The target is a DUF4911 domain-containing protein from Janthinobacterium.

Target sequence: MEPLSRLPARQHQVSHHSHARHHQSRLPTFLMHITVDKACLAELRQLVVKTCGSMLSFMRVEAIEHAERMKVWLCVTEPALRLTMDAVMRLLPAAEFGRISERKGA

Starting nanobody sequence: EVQLVESGGGLVQPGGSLTLSCAASGSVSSIDSMAWYRQAPGKKRELVAGIFPVGLIVYMDSVKGRFTISRDNAKNSVYLQMNSLRAEDTAVYYCAASDRNHDDWKYWGQGTLVTVSS

Modelled complex:
């Protein structure tokens, strides 16, 4: 049973603020996008690290709208999706979620 | 393209129930997520409930246990069952869909008004 190619996660690399972190990547990973005001970035980063732990493969940050907003790209395993969305909706309700996609086959 | 059409909004007393419906048409195979948002007057639009890839379903805390999102793939429709409605649930409710070719929610319905009034 051969793994198929991964999702084309490379089109989601729009910033180099964070490095990819590898752990056992045999599990499917998902790319999710969260946009916050600049002032909320530090809290979002801390929330993501605490919530995801080893389930986080990488996080990238892109400044948009003249650096007033930050688009944050997360690559996580499946259990981290619900945990992260629940935590963000509770603690950062102004955050905006974007598309979630499976990164399989990249 | 995808078109989303909402229905089911209306006036209801506190404690009542409503079912919102959202029918998708057009190139629906590009959709990988669907959600309900709401916007009360003077407030920012907020995610109420969503269905995401791998069957992930999320709810905002204030509606958990009261609202249920469900999907009928044969009808390309998503539903929001709203029970035990409260005055704070009063808002325009929007159906949204995520296109696999775009990072953000691409498609939005026109909105359906839900008014919960004692």
């Amino acid at each position: 049973m051969e793994p198929l190619s991964r999702l084309p996660a490379r089109q989601h690399q729009v910033s180099h603020h964070s490095h990819a972190r590898h752990h056992q990547s045999r599990l499917p990973t998902f790319l999710m996008h969260i946009t916050v005001d600049k002032a909320c970035l530090a809290e979002l980063r801390q929330l993501v690290v605490k919530t995801c732990g080893s389930m986080l493969s990488f996080m990238r940050v892109e400044a948009i709208e003249h650096a007033e907003r930050m688009k944050v790209w997360l690559c996580v395993t499946e259990p981290a999706l619900r945990l992260t969305m629940d935590a963000v909706m509770r603690l950062l309700p102004a955050a905006e979620f974007g598309r979630i996609s499976e990164r399989k086959g990249a | 393209e995808v078109q989303l059409v909402e229905s089911g909004g209306g006036l209801v007393q506190p404690g009542g129930s409503l079912t919102l419906s959202c029918a998708a048409s057009g190139s629906v195979s590009s959709i990988d997520s669907m959600a309900w948002y709401r916007q009360a007057p003077g407030k920012k639009r907020e995610l109420v409930a969503g269905i995401f890839p791998v069957g992930l379903i999320v709810y905002m805390d204030s509606v958990k246990g009261r609202f249920t999102i469900s999907r009928d793939n044969a009808k390309n429709s998503v539903y929001l069952q709203m029970n035990s409605l409260r005055a704070e649930d009063t808002a325009v409710y929007y159906c949204a869909a995520s296109d696999r070719n775009h990072d953000d929610w691409k498609y939005w319905g026109q909105g359906t008004l839900v008014t919960v009034s004692s």

Nothing here has been measured: every structure and every effect on binding is a computational prediction.

Round 1 tests H102W+D103T, with residues numbered sequentially along each chain. Against the starting design, which serves as the parent sequence, the variant is predicted to bind far more weakly. In the parent's CDR3 loop, His102 only grazes target Arg99, while Asp103 forms a salt bridge with target Lys71 and a backbone-to-backbone hydrogen bond with Arg99. The variant cannot be placed reliably on the target. Added bulk or lost charge could be responsible, but their effects cannot be separated, and both mutations are dropped.

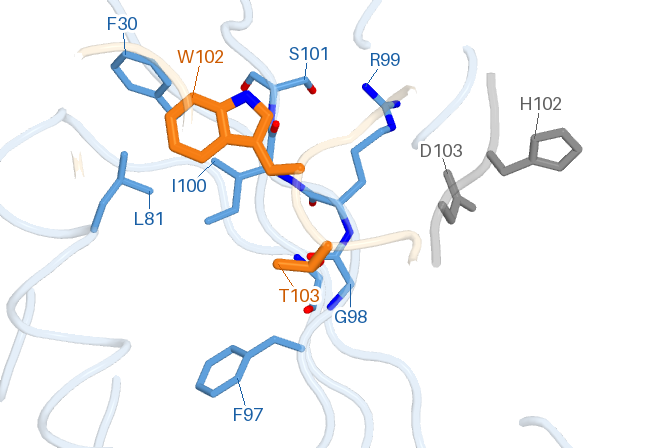
H102W+D103T laid onto the parent's pose, with old side chains in gray, new ones in orange and target residues, including His33 and Arg99, in blue. These views use one predicted model apiece and draw its polar contacts as dashes; the text counts only contacts that most of the models share.

Round 2 evaluates F52I in CDR2. This binder is expected to bind much more weakly than the parent sequence. Phe52 rests against target Met85 and Ile100, whereas the isoleucine variant has no dependable binding pose. Isoleucine is also hydrophobic, so the site appears to need the size or flat shape of the ring. Phe52 stays.

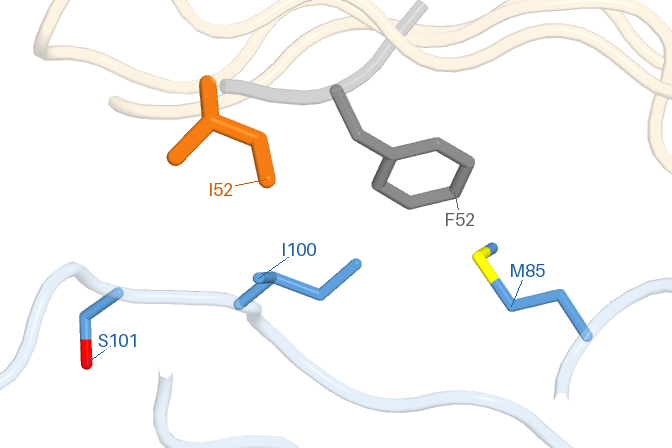
F52I beside target Met85, Ile100 and Ser101.

Round 3 introduces R100H in CDR3. With it present, the binder's modelled hold on the target stays about the same. Arginine and histidine alike only brush target Arg99, so there is probably little to gain or lose. The parent sequence is kept.

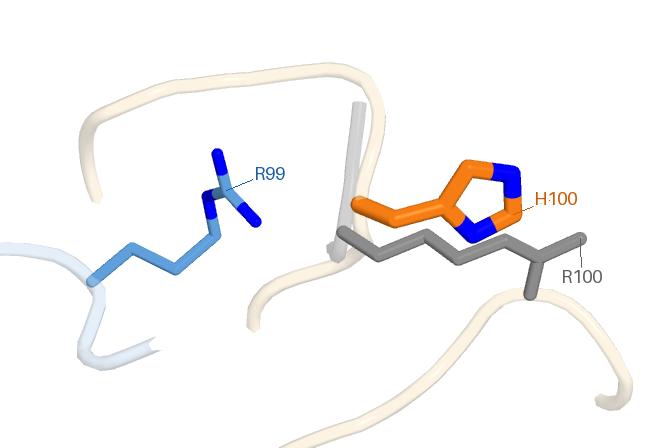
R100H beside target Arg99.

Under S33Q, in round 4, the predicted affinity moves upward. Ser33 in CDR1 has no consistent contact, but glutamine hydrogen-bonds to the backbone of target Gly98 and Ile100 and lies against target Arg99. Its longer side chain seems to reach polar groups on this strand that serine cannot. Elsewhere, binder Asp104 gains a hydrogen bond to target His33, and binder Asp103 loses its salt bridge with target Lys71. S33Q joins the parent sequence.

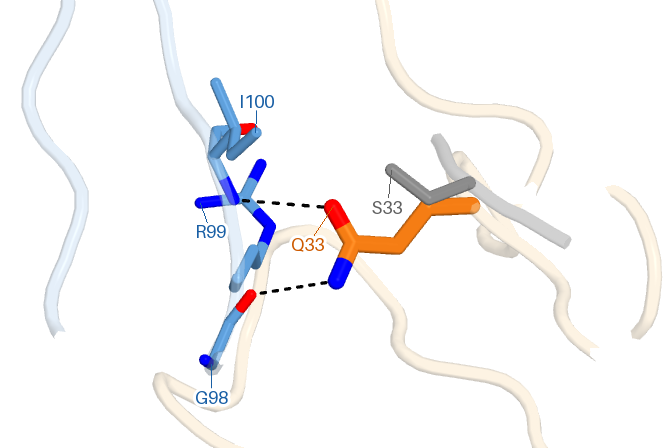
S33Q with target Gly98, Arg99 and Ile100.

Round 5 tests F52L, after which computed affinity for the target is greatly reduced. The packing of binder Phe52 against target Met85 and Ile100 again gives way to an uncertain pose. Two differently branched aliphatic residues have now fared alike, which strengthens the inference that the aromatic ring matters. The mutation is discarded.

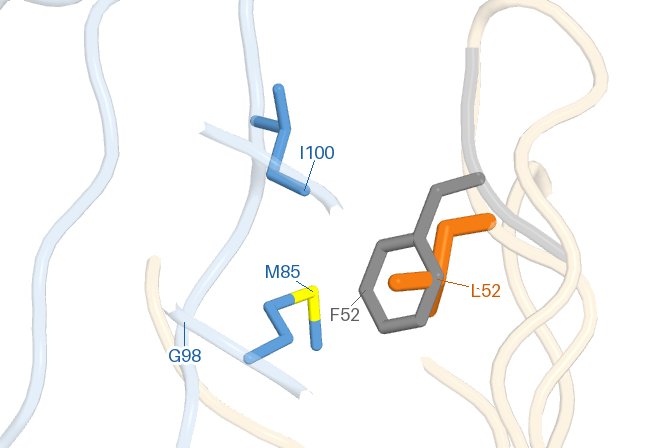
F52L with target Met85, Gly98 and Ile100.

Round 6 assesses Q33I+S98Q, and the predicted verdict is a loss. The side chain of Ile33 cannot make the hydrogen bonds of Gln33 and only skims target Arg99 and Ile100. In CDR3, Gln98 replaces serine's faint contact with hydrogen bonds to the backbone of target Gly98 and Arg99, and binder Arg100 gains a backbone hydrogen bond to that same Arg99. However, binder Pro53 and Asp104 lose their contacts with target Ile100 and His33, respectively. The new bonds apparently do not repay these losses, though neither mutation is tested alone. Neither is kept.

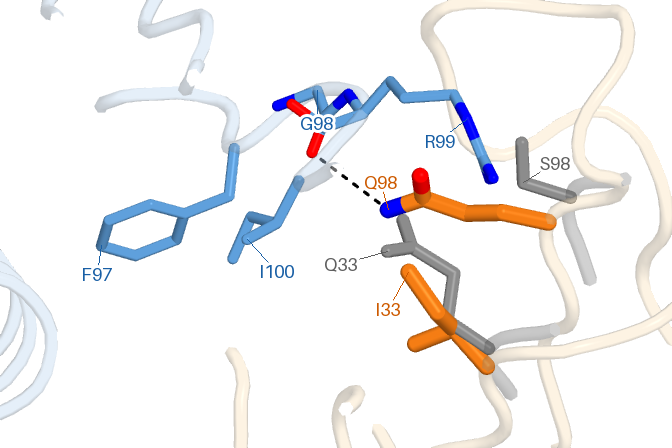
Q33I+S98Q along the target segment from Phe97 to Ile100.

Round 7 sets S98T against the parent sequence, and the variant is predicted to bind tighter. Where Ser98 hardly reaches target Arg99, threonine packs against it. Its extra methyl group plausibly fills a small gap while preserving the hydroxyl. Although a salt bridge between binder Asp61 and target Arg90 is lost, S98T is carried forward.

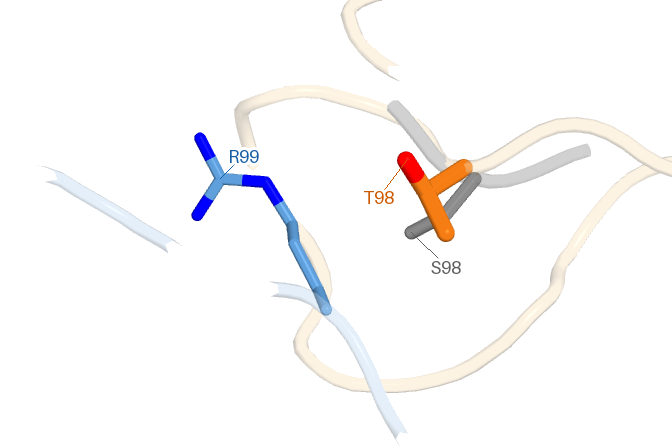
S98T next to target Arg99.

Round 8 evaluates D103P, giving a binder modelled to bind more weakly than the parent sequence. Proline retains the backbone hydrogen bonds that Asp103 now makes with target His33 and Arg99, but loses its packing against target Trp73. That loss may contribute, despite a new contact between binder Lys44 and target Ala94. Asp103 remains.

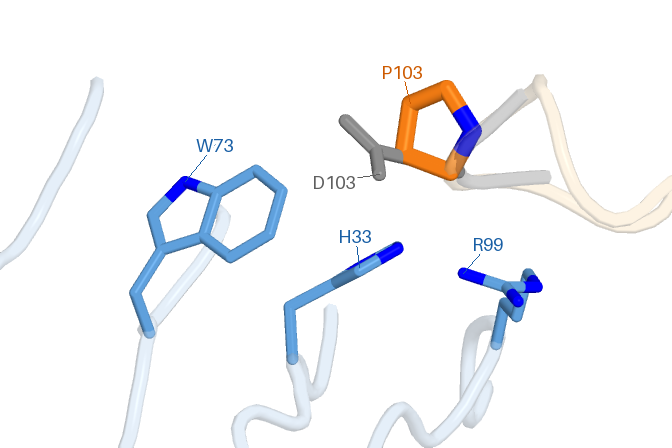
D103P among target His33, Trp73 and Arg99.

Round 9 places Y59W in CDR2. With this mutation present, the binder's hold is expected to loosen. Both tyrosine and tryptophan make only glancing contact with target Met89, so the contacts do not explain the result. Tyr59 is retained.

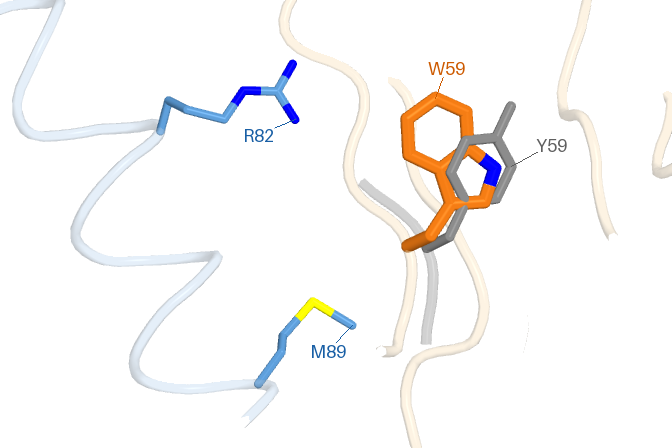
Y59W with target Arg82 and Met89.

Under G55D, in round 10, the computed affinity scarcely moves. Neither glycine nor aspartate at this CDR2 position engages the target consistently, which may be why the added charge is tolerated. The parent sequence stands.

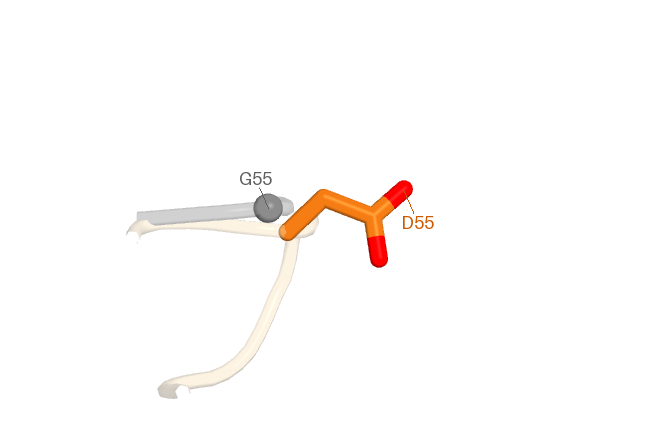
G55D, with no target residue near enough to be drawn.

Round 11 tests V54R+W105F, and predicted affinity after this pair is improved. In CDR2, Arg54 keeps valine's packing against target Phe30 and Glu78 and adds a salt bridge to Glu78. In CDR3, Trp105 donates a hydrogen bond to the backbone of target Phe97, whereas Phe105 packs against that residue. The binder's framework also gains contacts: Lys44 with target Ala94, Glu46 with target Pro93, and a salt bridge from Asp61 to target Arg90. Charge pairing, aromatic packing or both could account for the gain, and the mutations enter the parent sequence together.

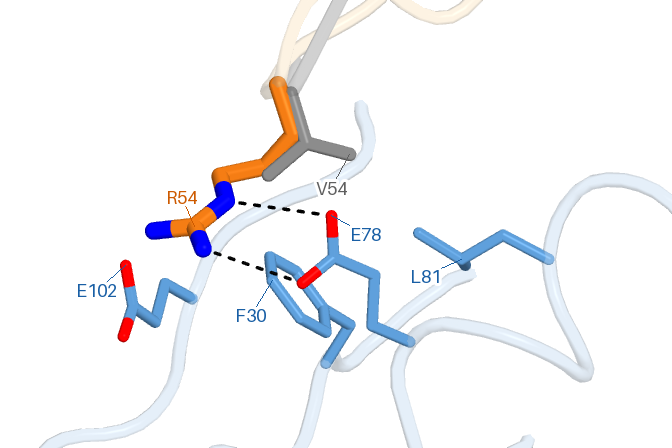
V54R with target Phe30, Glu78, Leu81 and Glu102.

Round 12 assesses P53I in CDR2, and the computed verdict is a gain. Proline touches target Ile100, while isoleucine also reaches target Phe30, Ser101 and Glu102. The larger, branched side chain probably covers this surface more fully. Binder Gln33 meanwhile shifts its packing from target Arg99 to Ile100. P53I is carried forward.

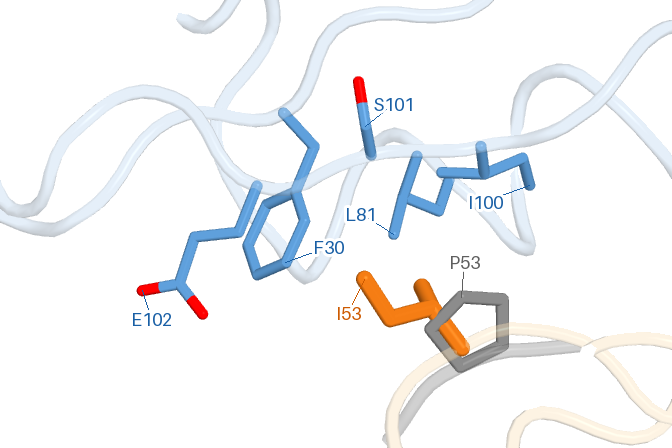
P53I with target Phe30, Ile100, Ser101 and Glu102.

Round 13 compares L56P+R100F with the parent sequence, and the variant is predicted to bind far more weakly. In CDR2, Pro56 keeps leucine's contacts with target Leu81 and Arg82 and adds Met85. Binder position 100 still only grazes target Arg99, to which binder Asp99 gains a backbone hydrogen bond. Yet binder Ile53 loses its packing against target Phe30, Ile100 and Ser101. Proline restricts the backbone and may distort CDR2, although the pair does not isolate that effect. Both mutations are dropped.

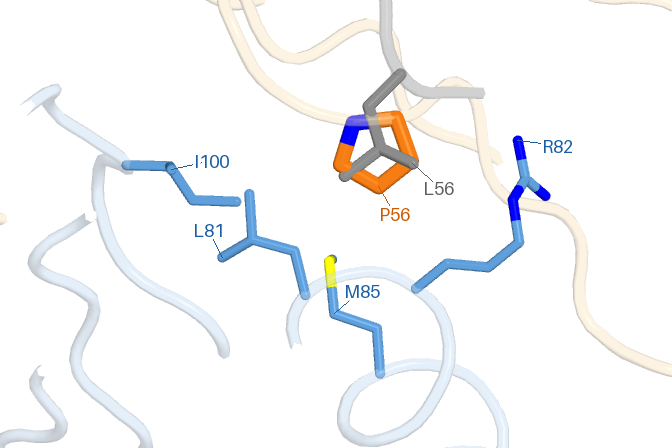
L56P with target Leu81, Arg82, Met85 and Ile100.

Round 14 evaluates D103P again, now in the updated parent sequence. This binder is expected to bind about as strongly as its parent. As before, the backbone bonds to target His33 and Arg99 survive and the Trp73 contact disappears, but proline now also touches target Met1. This may compensate, and it suggests that a mutation's cost depends on the surrounding sequence. Asp103 is kept.

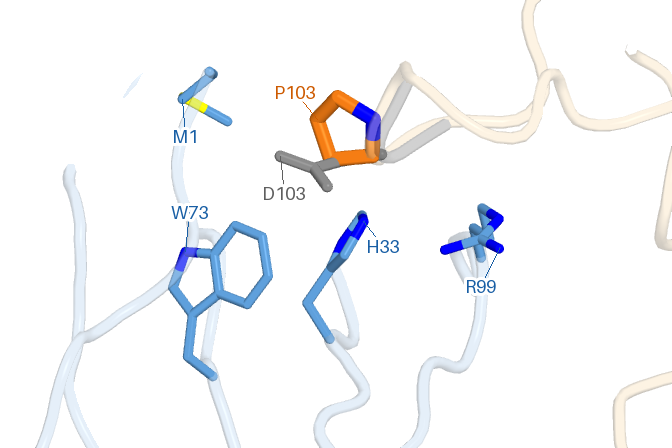
D103P among target Met1, His33, Trp73 and Arg99.

Round 15 introduces R100I, and with it the binder's predicted grip holds roughly steady. Isoleucine, like the arginine it replaces, makes only marginal contact with target Arg99. Together with R100H, this suggests that the side chain at binder position 100 contributes little. The mutation is not adopted.

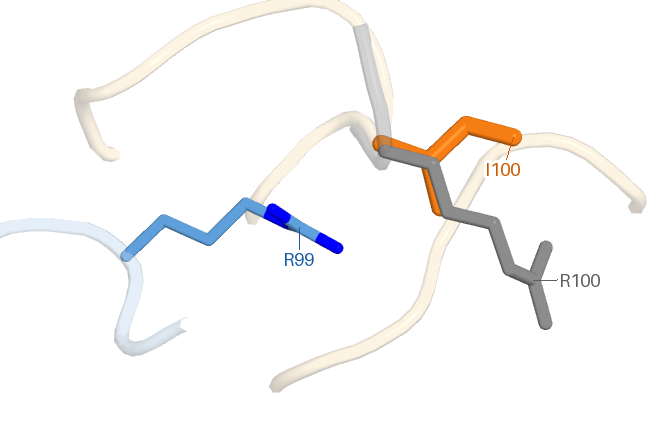
R100I beside target Arg99.

Under D99L, in round 16, the modelled affinity stays about where it is. Both aspartate and leucine at this CDR3 position merely skim target Arg99. Binder Gln33 moves its packing from target Ile100 back to Arg99, and binder Arg100 gains a backbone hydrogen bond to the latter. These adjustments bring no clear advantage, and the parent sequence stands.

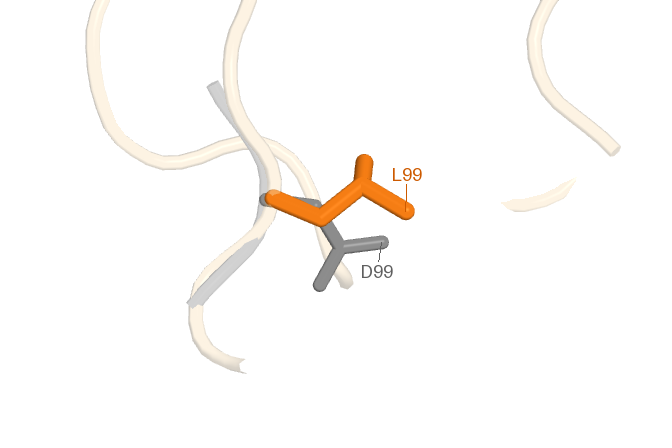
D99L, with no target residue close enough to appear.

Round 17 tests R54G, after which predicted affinity is essentially unchanged. Arg54 packs against target Phe30 and Glu78 and forms salt bridges with target Glu78 and Glu102, while glycine keeps none of these. The contacts do not explain the tie, although exposed salt bridges often yield little because water competes for the charges. The result cautions against crediting Arg54 for the gain in round 11. The parent sequence is retained.

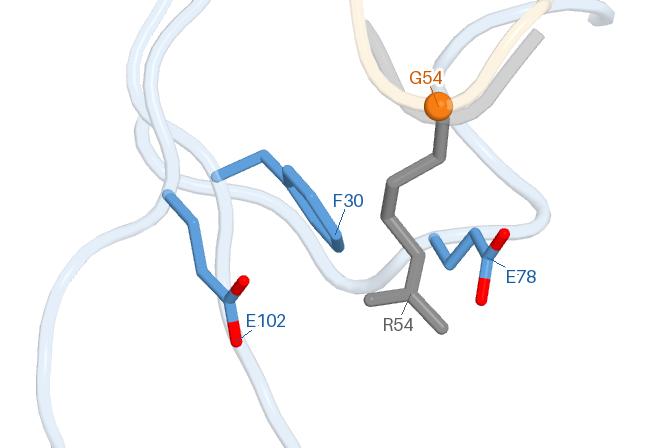
R54G with target Phe30, Glu78 and Glu102.

The highest-ranked design in the series carries S33Q+P53I+V54R+S98T+W105F. It is predicted to bind far better than the start, and its interface is modelled with confidence.

Final sequence: EVQLVESGGGLVQPGGSLTLSCAASGSVSSIDQMAWYRQAPGKKRELVAGIFIRGLIVYMDSVKGRFTISRDNAKNSVYLQMNSLRAEDTAVYYCAATDRNHDDFKYWGQGTLVTVSS

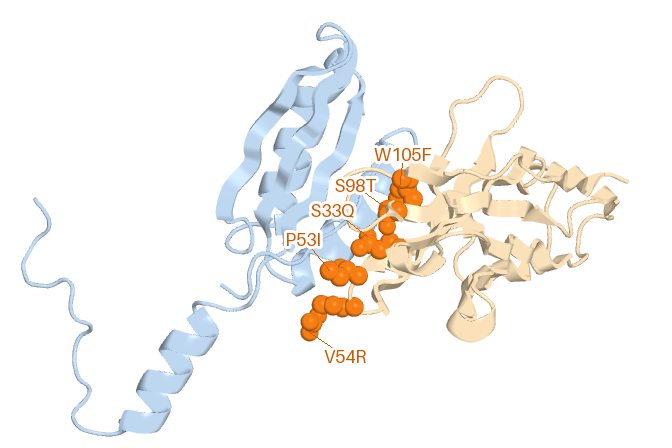
The whole final complex, with the target in pale blue, the binder in pale orange and side chains that differ from the start as orange spheres.

Against this target, the predictions favor a hydrophobic CDR2 that covers the helix bearing target Leu81, Met85 and Met89 and the strand residues Phe30 and Ile100. That means phenylalanine at binder position 52 and a branched hydrophobic residue such as isoleucine at 53, supported by Leu56, Val58 and framework Leu47. Along the target strand from Phe97 to Ile100, they favor glutamine at binder position 33 to hydrogen-bond with the backbone and threonine at 98 to pack against target Arg99. Binder Phe105 lies against the same strand, though its benefit is seen only when introduced with Arg54.

Charged partners surround this core in the model: binder Asp32, Lys44, Asp61, Lys64 and Asp104 pair with target Arg99, Asp37, Arg90, Asp86 and Lys71, respectively. Their individual worth is untested, and the tolerance at binder position 54 shows that a modelled salt bridge can be dispensable. Binder positions 55, 99 and 100 also accept the single mutations tried, while proline at 103 is at best neutral. The predictions argue against isoleucine or leucine at 52, tryptophan at 59, and the pairs H102W+D103T, Q33I+S98Q and L56P+R100F.